User: The target is an ERCC4 domain-containing protein: MITVDTREKLPWSVYWPDNTYVVATLSTGDYSNGNILIERKSITDLCNSLGKGKKRFYREIERGFDFLIIEGCKADITTHLKYVNSRMTSQYIMHCLKEIYEDYGIQIIFADDRENAAEIALHILIDYNISPNCL

The starting nanobody, with both chains numbered sequentially: QVQLVESGGGLVQAGGSLRLSCAASGFKYEIIIGYWYRQAPGKEREWVAAITGSDGITRYADSVKGRFTISRDNAKNTVYLQMNSLKPEDTAVYYCNVLSRESPFLIENYWGQGTQVTVSA

This is the structural model for those sequences.
């Protein structure tokens, strides 16, 4: 049974079979099976979380989650940063993600889009053998 | 260097069968999850089936359950889709997608070019 956090506005559960999930408040993360915690980020959310939102995002990281699933590919970071005229670089973003993995053991996954991210998350949360340590 | 090549598509009459193959080459790490997607003309891409690399756990879209079988051959690093009892509404370009590591910290999706399946009435 997957728990979808009450604060998810566009939840992945729209792509999941009925009766695979319940909605409840999670103390951290966006999706859980009771063993694995997943944090969802759009490309926009990722860039904001590593820019102005970095202090708050690292507090979330300190609470612990197992996977960070990003709803887009690496090339989308560059496109987004250029579109919003950000001074951040894709190299900075990728460096931060590498440090998050190295320092906290959080596995980084780039999905293609939201539907693809939802399918990856379903397999991780339904199949308990797909943990960061088993990947 | 990393490459996914689909094959096995073609023209088939309704009620017929096809077997699609997705050969993965150049990957440094094992496939974590293998997927098949399809896209019909003028429609959104839709998920069809998935198989985990370690345990071989399979999942299917409701529209193909009982007719399609996803499988893999770890020795050949290949994912398959056996399609039976084909219907005209199965007509689409079929895409292979795999989840695999790019580096120890980074997991990405990789897409093939697609193979056409056409089911005539």
């Amino acid at each position: 049974m997957i728990t979808v956090d009450t604060r998810e506005k566009l939840p992945w559960s729209v792509y999941w079979p009925d009766n695979t999930y319940v909605v409840a408040t999670l103390s951290t993360g966006d999706y859980s099976n009771g063993n694995i915690l997943i944090e969802r980020k759009s490309i926009t959310d990722l860039c904001n979380s590593l820019g102005k939102g970095k202090k708050r995002f690292y507090r979330e990281i300190e609470r612990g989650f197992d996977f960070l699933i990003i709803e887009g590919c690496k090339a989308d970071i560059t496109t987004h940063l250029k579109y919003v005229n950000s001074r951040m670089t894709s190299q900075y973003i990728m460096h931060c993600l590498k440090e998050i993995y190295e320092d906290y053991g959080i596995q980084i996954i780039f999905a293609d889009d939201r539907e693809n991210a939802a399918e990856i998350a379903l397999h991780i949360l339904i199949d308990y053998n797909i943990s960061p340590n088993c990947l | 260097q990393v490459q996914l090549v689909e094959s096995g598509g073609g023209l088939v009459q309704a009620g017929g069968s096809l077997r699609l193959s997705c050969a993965a080459s150049g990957f440094k790490y094992e496939i974590i999850i293998g997927y098949w997607y399809r896209q019909a003309p003028g429609k959104e891409r839709e998920w069809v089936a998935a198989i985990t690399g370690s345990d071989g756990i399979t999942r299917y879209a409701d529209s193909v359950k009982g007719r399609f079988t996803i499988s893999r051959d770890n020795a050949k690093n290949t994912v398959y889709l056996q399609m039976n009892s084909l219907k005209p509404e199965d007509t689409a370009v079929y895409y292979c997608n795999v989840l695999s590591r790019e580096s120890p910290f980074l997991i990405e999706n990789y897409w093939g070019q697609g193979t056409q399946v056409t089911v005539s009435a």

Expert: Every structure and effect here is predicted, and none rests on binding measurements.

User: Is I32D, D55G and I107Y a gain-of-affinity combination?

Expert: No, predicted affinity falls sharply. Y107 keeps its backbone hydrogen bonds to target I108 and F110 and reaches I130, but D32 gives up hydrophobic packing on target L135. G55 removes a negative charge near target D127, along with a hydrogen bond to N129. No single mutation can be blamed, and the starting design remains the template.

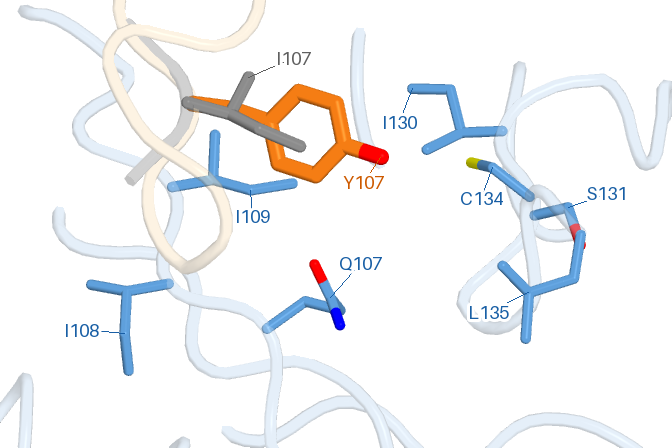
I107Y near target Q107, I109 and I130, with the old side chain gray, the new one orange and target residues blue. Here and below, any dashes link polar atoms that lie close in one sampled model; some don't hold up in repeat predictions, and the text doesn't count them.

User: Do R59V, I107L and N109D leave affinity intact?

Expert: No, predicted affinity drops steeply, and this candidate has no reliable bound structure. In the template, R59 rests on target L122 and H123, I107 pairs with the target's strand, and N109 hydrogen-bonds to target N116 and the F110 backbone. Aspartate cannot donate side-chain hydrogen bonds, which may matter.

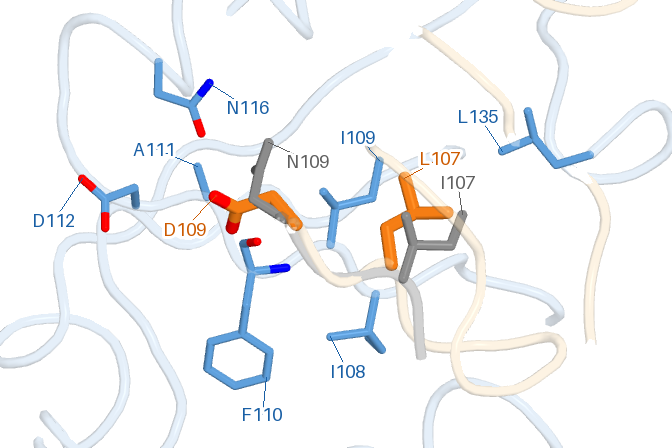
I107L and N109D overlaid on the template's pose, near target I109, F110 and N116.

User: Tell me whether R101S gains or loses affinity.

Expert: It loses affinity in the prediction. R101 hydrogen-bonds to target Q107 and lies against L135. Serine holds neither contact, presumably because it is too short.

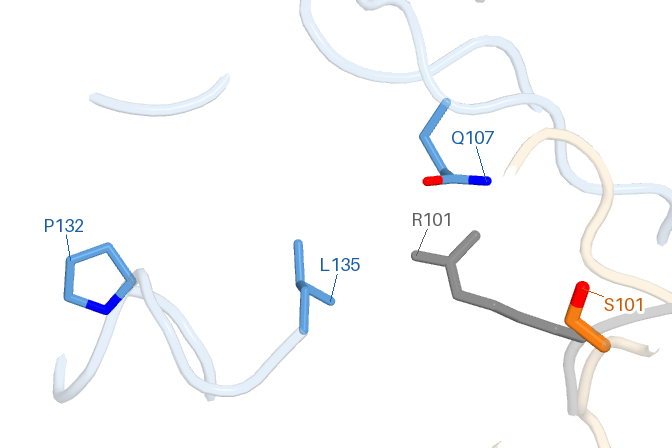
R101S near target Q107 and L135.

User: Does R59L hurt binding?

Expert: No, modelled binding is essentially unchanged. Leucine keeps arginine's packing on target L122 and H123 and adds I126, suggesting that this largely nonpolar patch needs no positive charge. The template stays as it is.

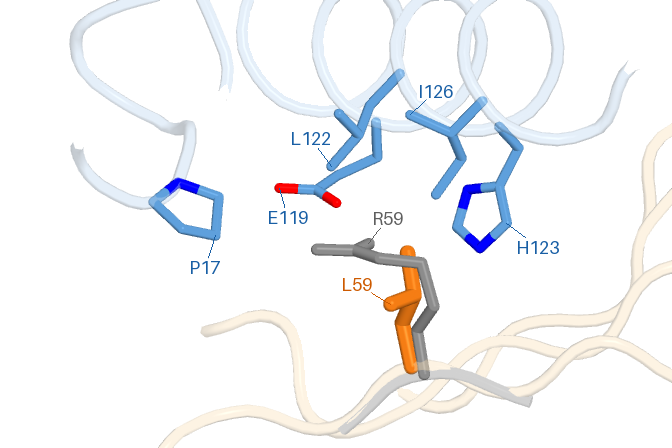
R59L near target L122, H123 and I126.

User: D55G with P104L: good idea or bad idea for binding?

Expert: Bad idea by the prediction; binding drops. G55 again loses the contacts with target N129. P104 makes a backbone hydrogen bond to target Y101, whereas leucine only grazes Y101 and Q107. Proline's rigid ring may help shape CDR3, though either mutation could be responsible.

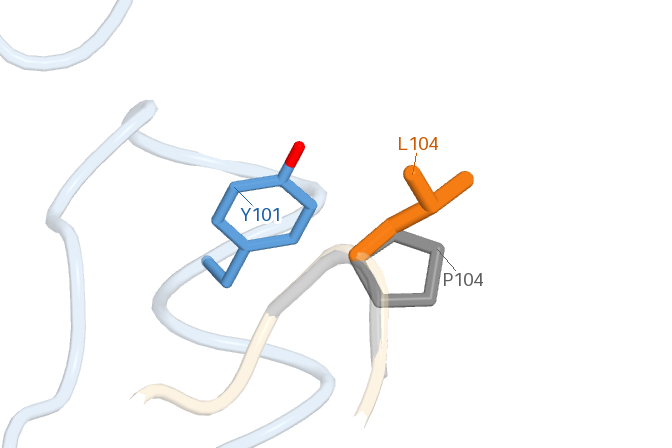
P104L beside target Y101.

User: I'm tempted to drop the T52S, F105V, I107P candidate. Would that mean missing a better binder?

Expert: No, predicted binding is far weaker, with no convincing placement on the target. T52 only skims target H123 and D127, but F105 sits against M94, L97, K98 and Y101, a span valine probably cannot cover. Proline also lacks the backbone NH that position 107 would need for strand pairing.

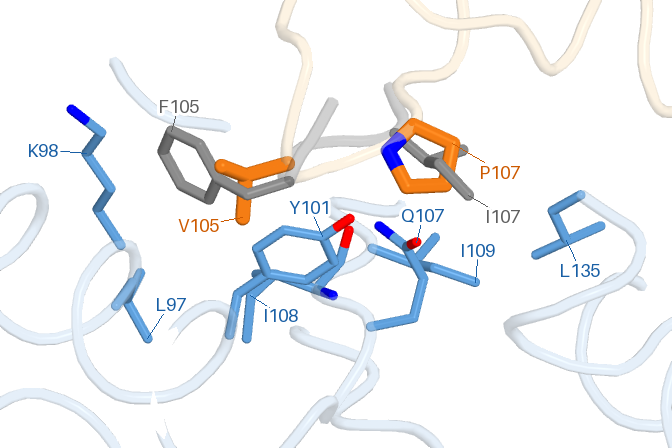
F105V and I107P overlaid on the template's pose, near target L97, Y101 and I108.

User: Is Y35L with R59I a gain-of-affinity pair?

Expert: Yes, predicted affinity improves, and this becomes the template. I59 covers target L122, H123 and I126, while position 35 touches the target only lightly before and after. The binder's Y37 gains packing on target N116, and its R45 a salt bridge with E115. Leucine at 59 reached the same patch without a gain, so the smaller residue at 35 may help, but neither mutation is isolated.

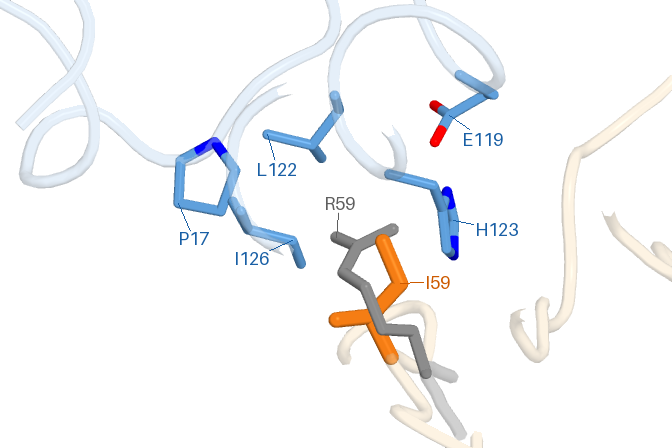
R59I near target L122, H123 and I126.

User: Does E102S leave affinity intact?

Expert: Computed affinity actually increases, so S102 joins the template. The glutamate only brushes target K74, and serine makes no lasting contact. The binder's L99 gains packing on target I109, but the contacts offer no clear explanation.

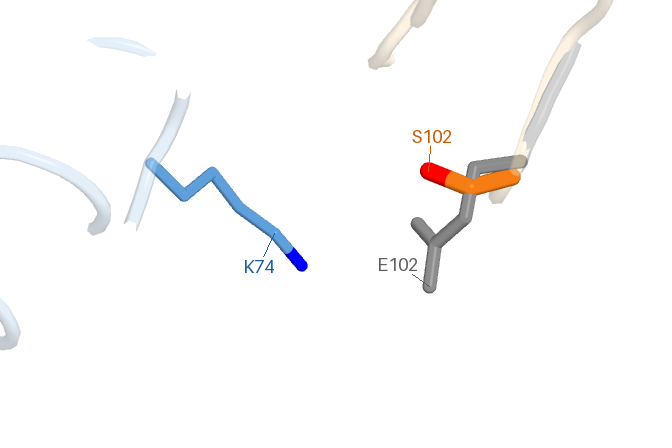
E102S near target K74.

User: Tell me whether F105L gains or loses affinity.

Expert: It loses a great deal of predicted affinity. Leucine still meets target K98 and Y101 but no longer reaches M94 and L97. As the only mutation here, it suggests that hydrophobicity is not enough and the site needs phenylalanine's size and flat shape.

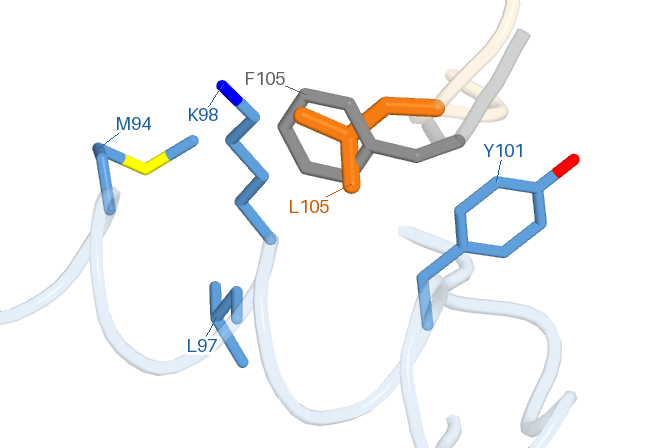
F105L near target M94, L97, K98 and Y101.

User: Do I32T, F105Y and I107T hurt binding?

Expert: Yes, they hurt modelled binding. T32 retains its contact with target L135, and T107 keeps the strand pairing and packing on I109. Y105, however, loses target M94 and L97. Its hydroxyl may suit that nonpolar surface poorly, although both threonines also make their positions more polar.

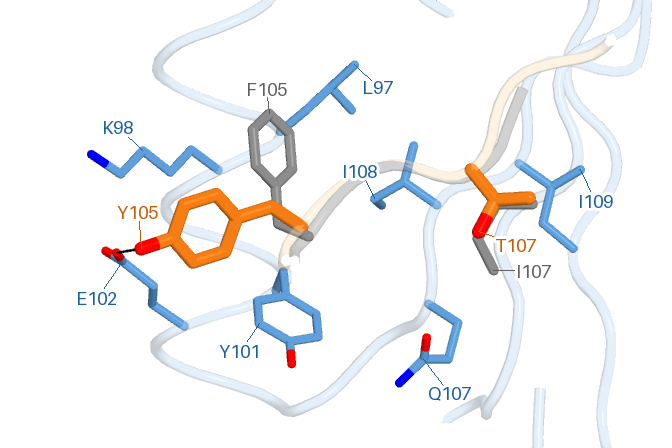
F105Y and I107T near target L97, K98, Y101 and I109.

User: L99E: good idea or bad idea?

Expert: Bad idea, computationally; binding falls steeply and no dependable complex emerges. L99 nestles against target I109 and I120. Glutamate would probably bury a charge there, since isoleucine side chains offer it no polar partner.

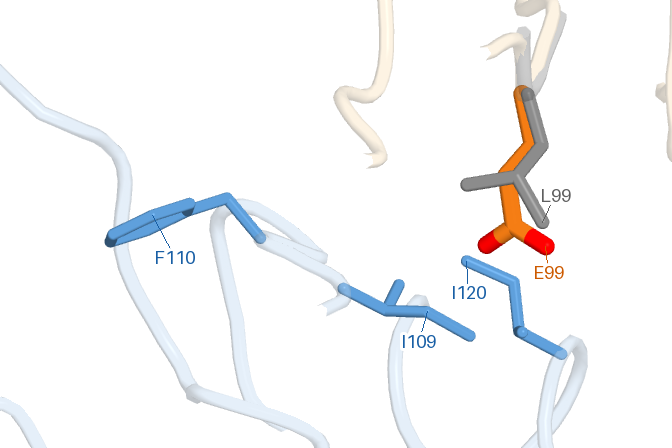
L99E overlaid on the template's pose, near target I109, F110 and I120.

User: Would skipping T52H with I107W mean missing a better binder?

Expert: No, predicted binding declines. W107 keeps the strand pairing and adds contacts with target F67, Q107 and L135. H52 reaches target I130 but loses threonine's hydrogen bond to D127, and the binder's L99 comes away from target I109. The larger side chains may gain their contacts by displacing useful ones.

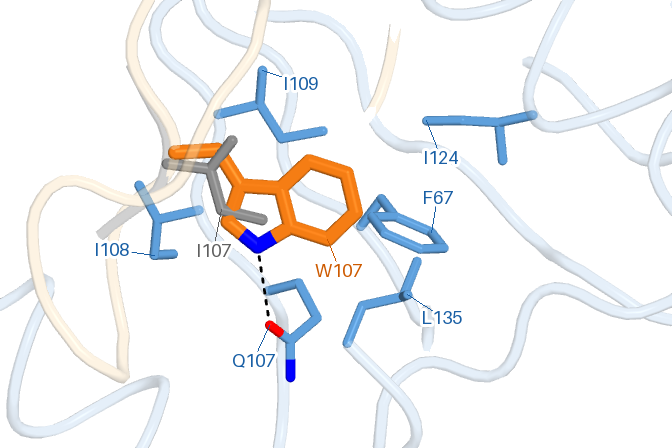
I107W near target F67, Q107, I109 and L135.

User: Is I57T, S103T and I107L a gain-of-affinity combination?

Expert: Yes, predicted affinity improves, and all three enter the template. I57 simply leans on target D127, whereas T57 also hydrogen-bonds to it and makes a backbone hydrogen bond with H123. A hydroxyl plausibly suits that acidic neighbor better. L107 preserves isoleucine's contacts, and position 103 has no stable contact either way. T57 is the likeliest contributor, though it is not tried alone.

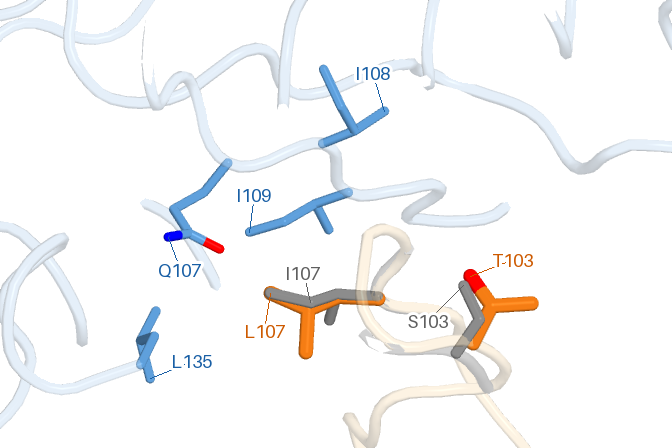
S103T and I107L near target Q107, I108 and I109.

User: Do L35Y and I59R leave affinity intact?

Expert: No, restoring these starting residues sharply lowers predicted affinity. R59 trades target I126 for salt bridges with E119 and D127, and Y35 presses on I120 and H123. Meanwhile the binder's I33 loses target I120, and its Y37 loses packing on E115 and N116. The added bulk may keep those neighbors from settling.

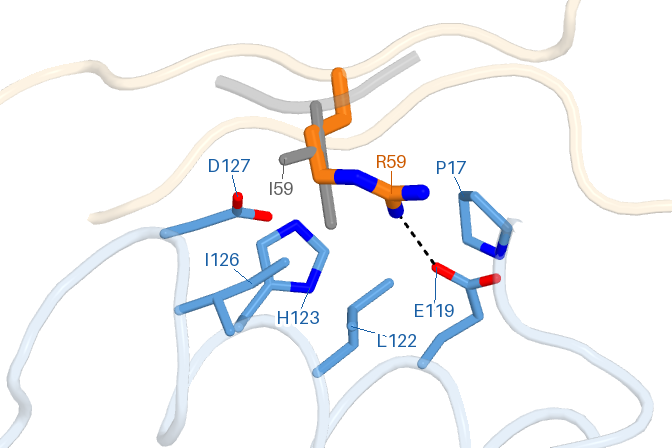
I59R near target E119, H123, I126 and D127.

User: Tell me whether F105P with L107N gains or loses affinity.

Expert: It loses heavily in the prediction. P105 misses target M94 and L97, as leucine and tyrosine do. N107 keeps the strand pairing and adds a hydrogen bond to the target I108 backbone, but puts a polar group against I109. Either could contribute.

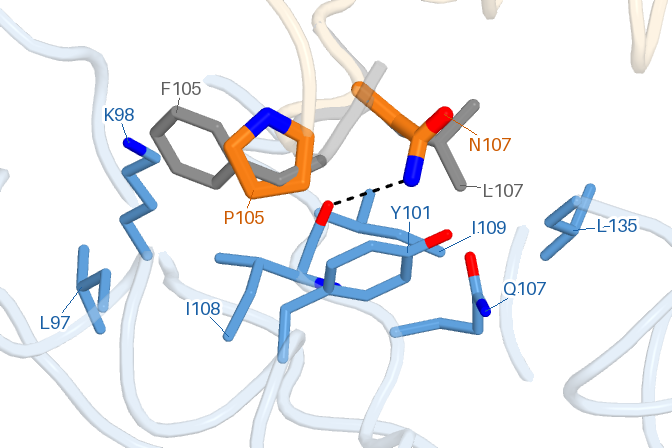
F105P and L107N near target L97, Y101, I108 and I109.

User: Does I31F with L35Y hurt binding?

Expert: Yes, modelled binding is much weaker. Position 31 stays off the target. Unlike leucine, Y35 packs and hydrogen-bonds at target I120 and H123, while the binder's I33 loses both. Both candidates that restore tyrosine fare poorly, suggesting that it crowds this spot, though each carries another mutation.

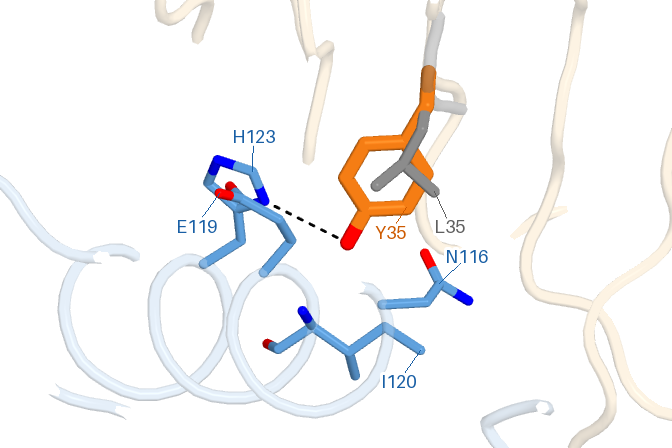
L35Y near target N116, E119, I120 and H123.

User: Which design comes out best, and what does this target want?

Expert: The best carries Y35L, I57T, R59I, E102S, S103T and I107L. It is predicted to bind far better than the start, with a confidently modelled interface: QVQLVESGGGLVQAGGSLRLSCAASGFKYEIIIGLWYRQAPGKEREWVAAITGSDGTTIYADSVKGRFTISRDNAKNTVYLQMNSLKPEDTAVYYCNVLSRSTPFLLENYWGQGTQVTVSA

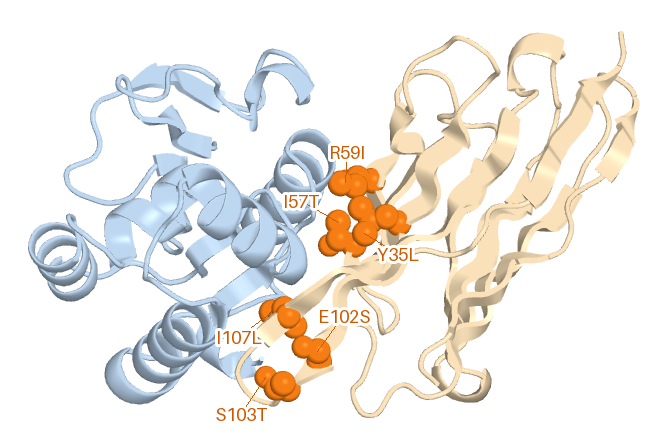
The final complex, with the target pale blue, the binder pale orange and mutated side chains as orange spheres.

The predictions favor a CDR3 anchored by F105 against target M94, L97, K98 and Y101, hydrophobic L99 against I109 and I120, and long R101 reaching Q107 and L135. Binder position 107 pairs with the target's strand and appears to suit leucine or isoleucine, while serine beats glutamate at 102.

Along the target's helix, with less certainty because these mutations come in groups, they favor leucine at binder position 35, isoleucine at 59, and threonines at 52 and 57 hydrogen-bonding to target D127. They argue against charge at 99, replacing F105, shortening R101, and probably aromatic bulk at 35 or 107, even when it adds contacts.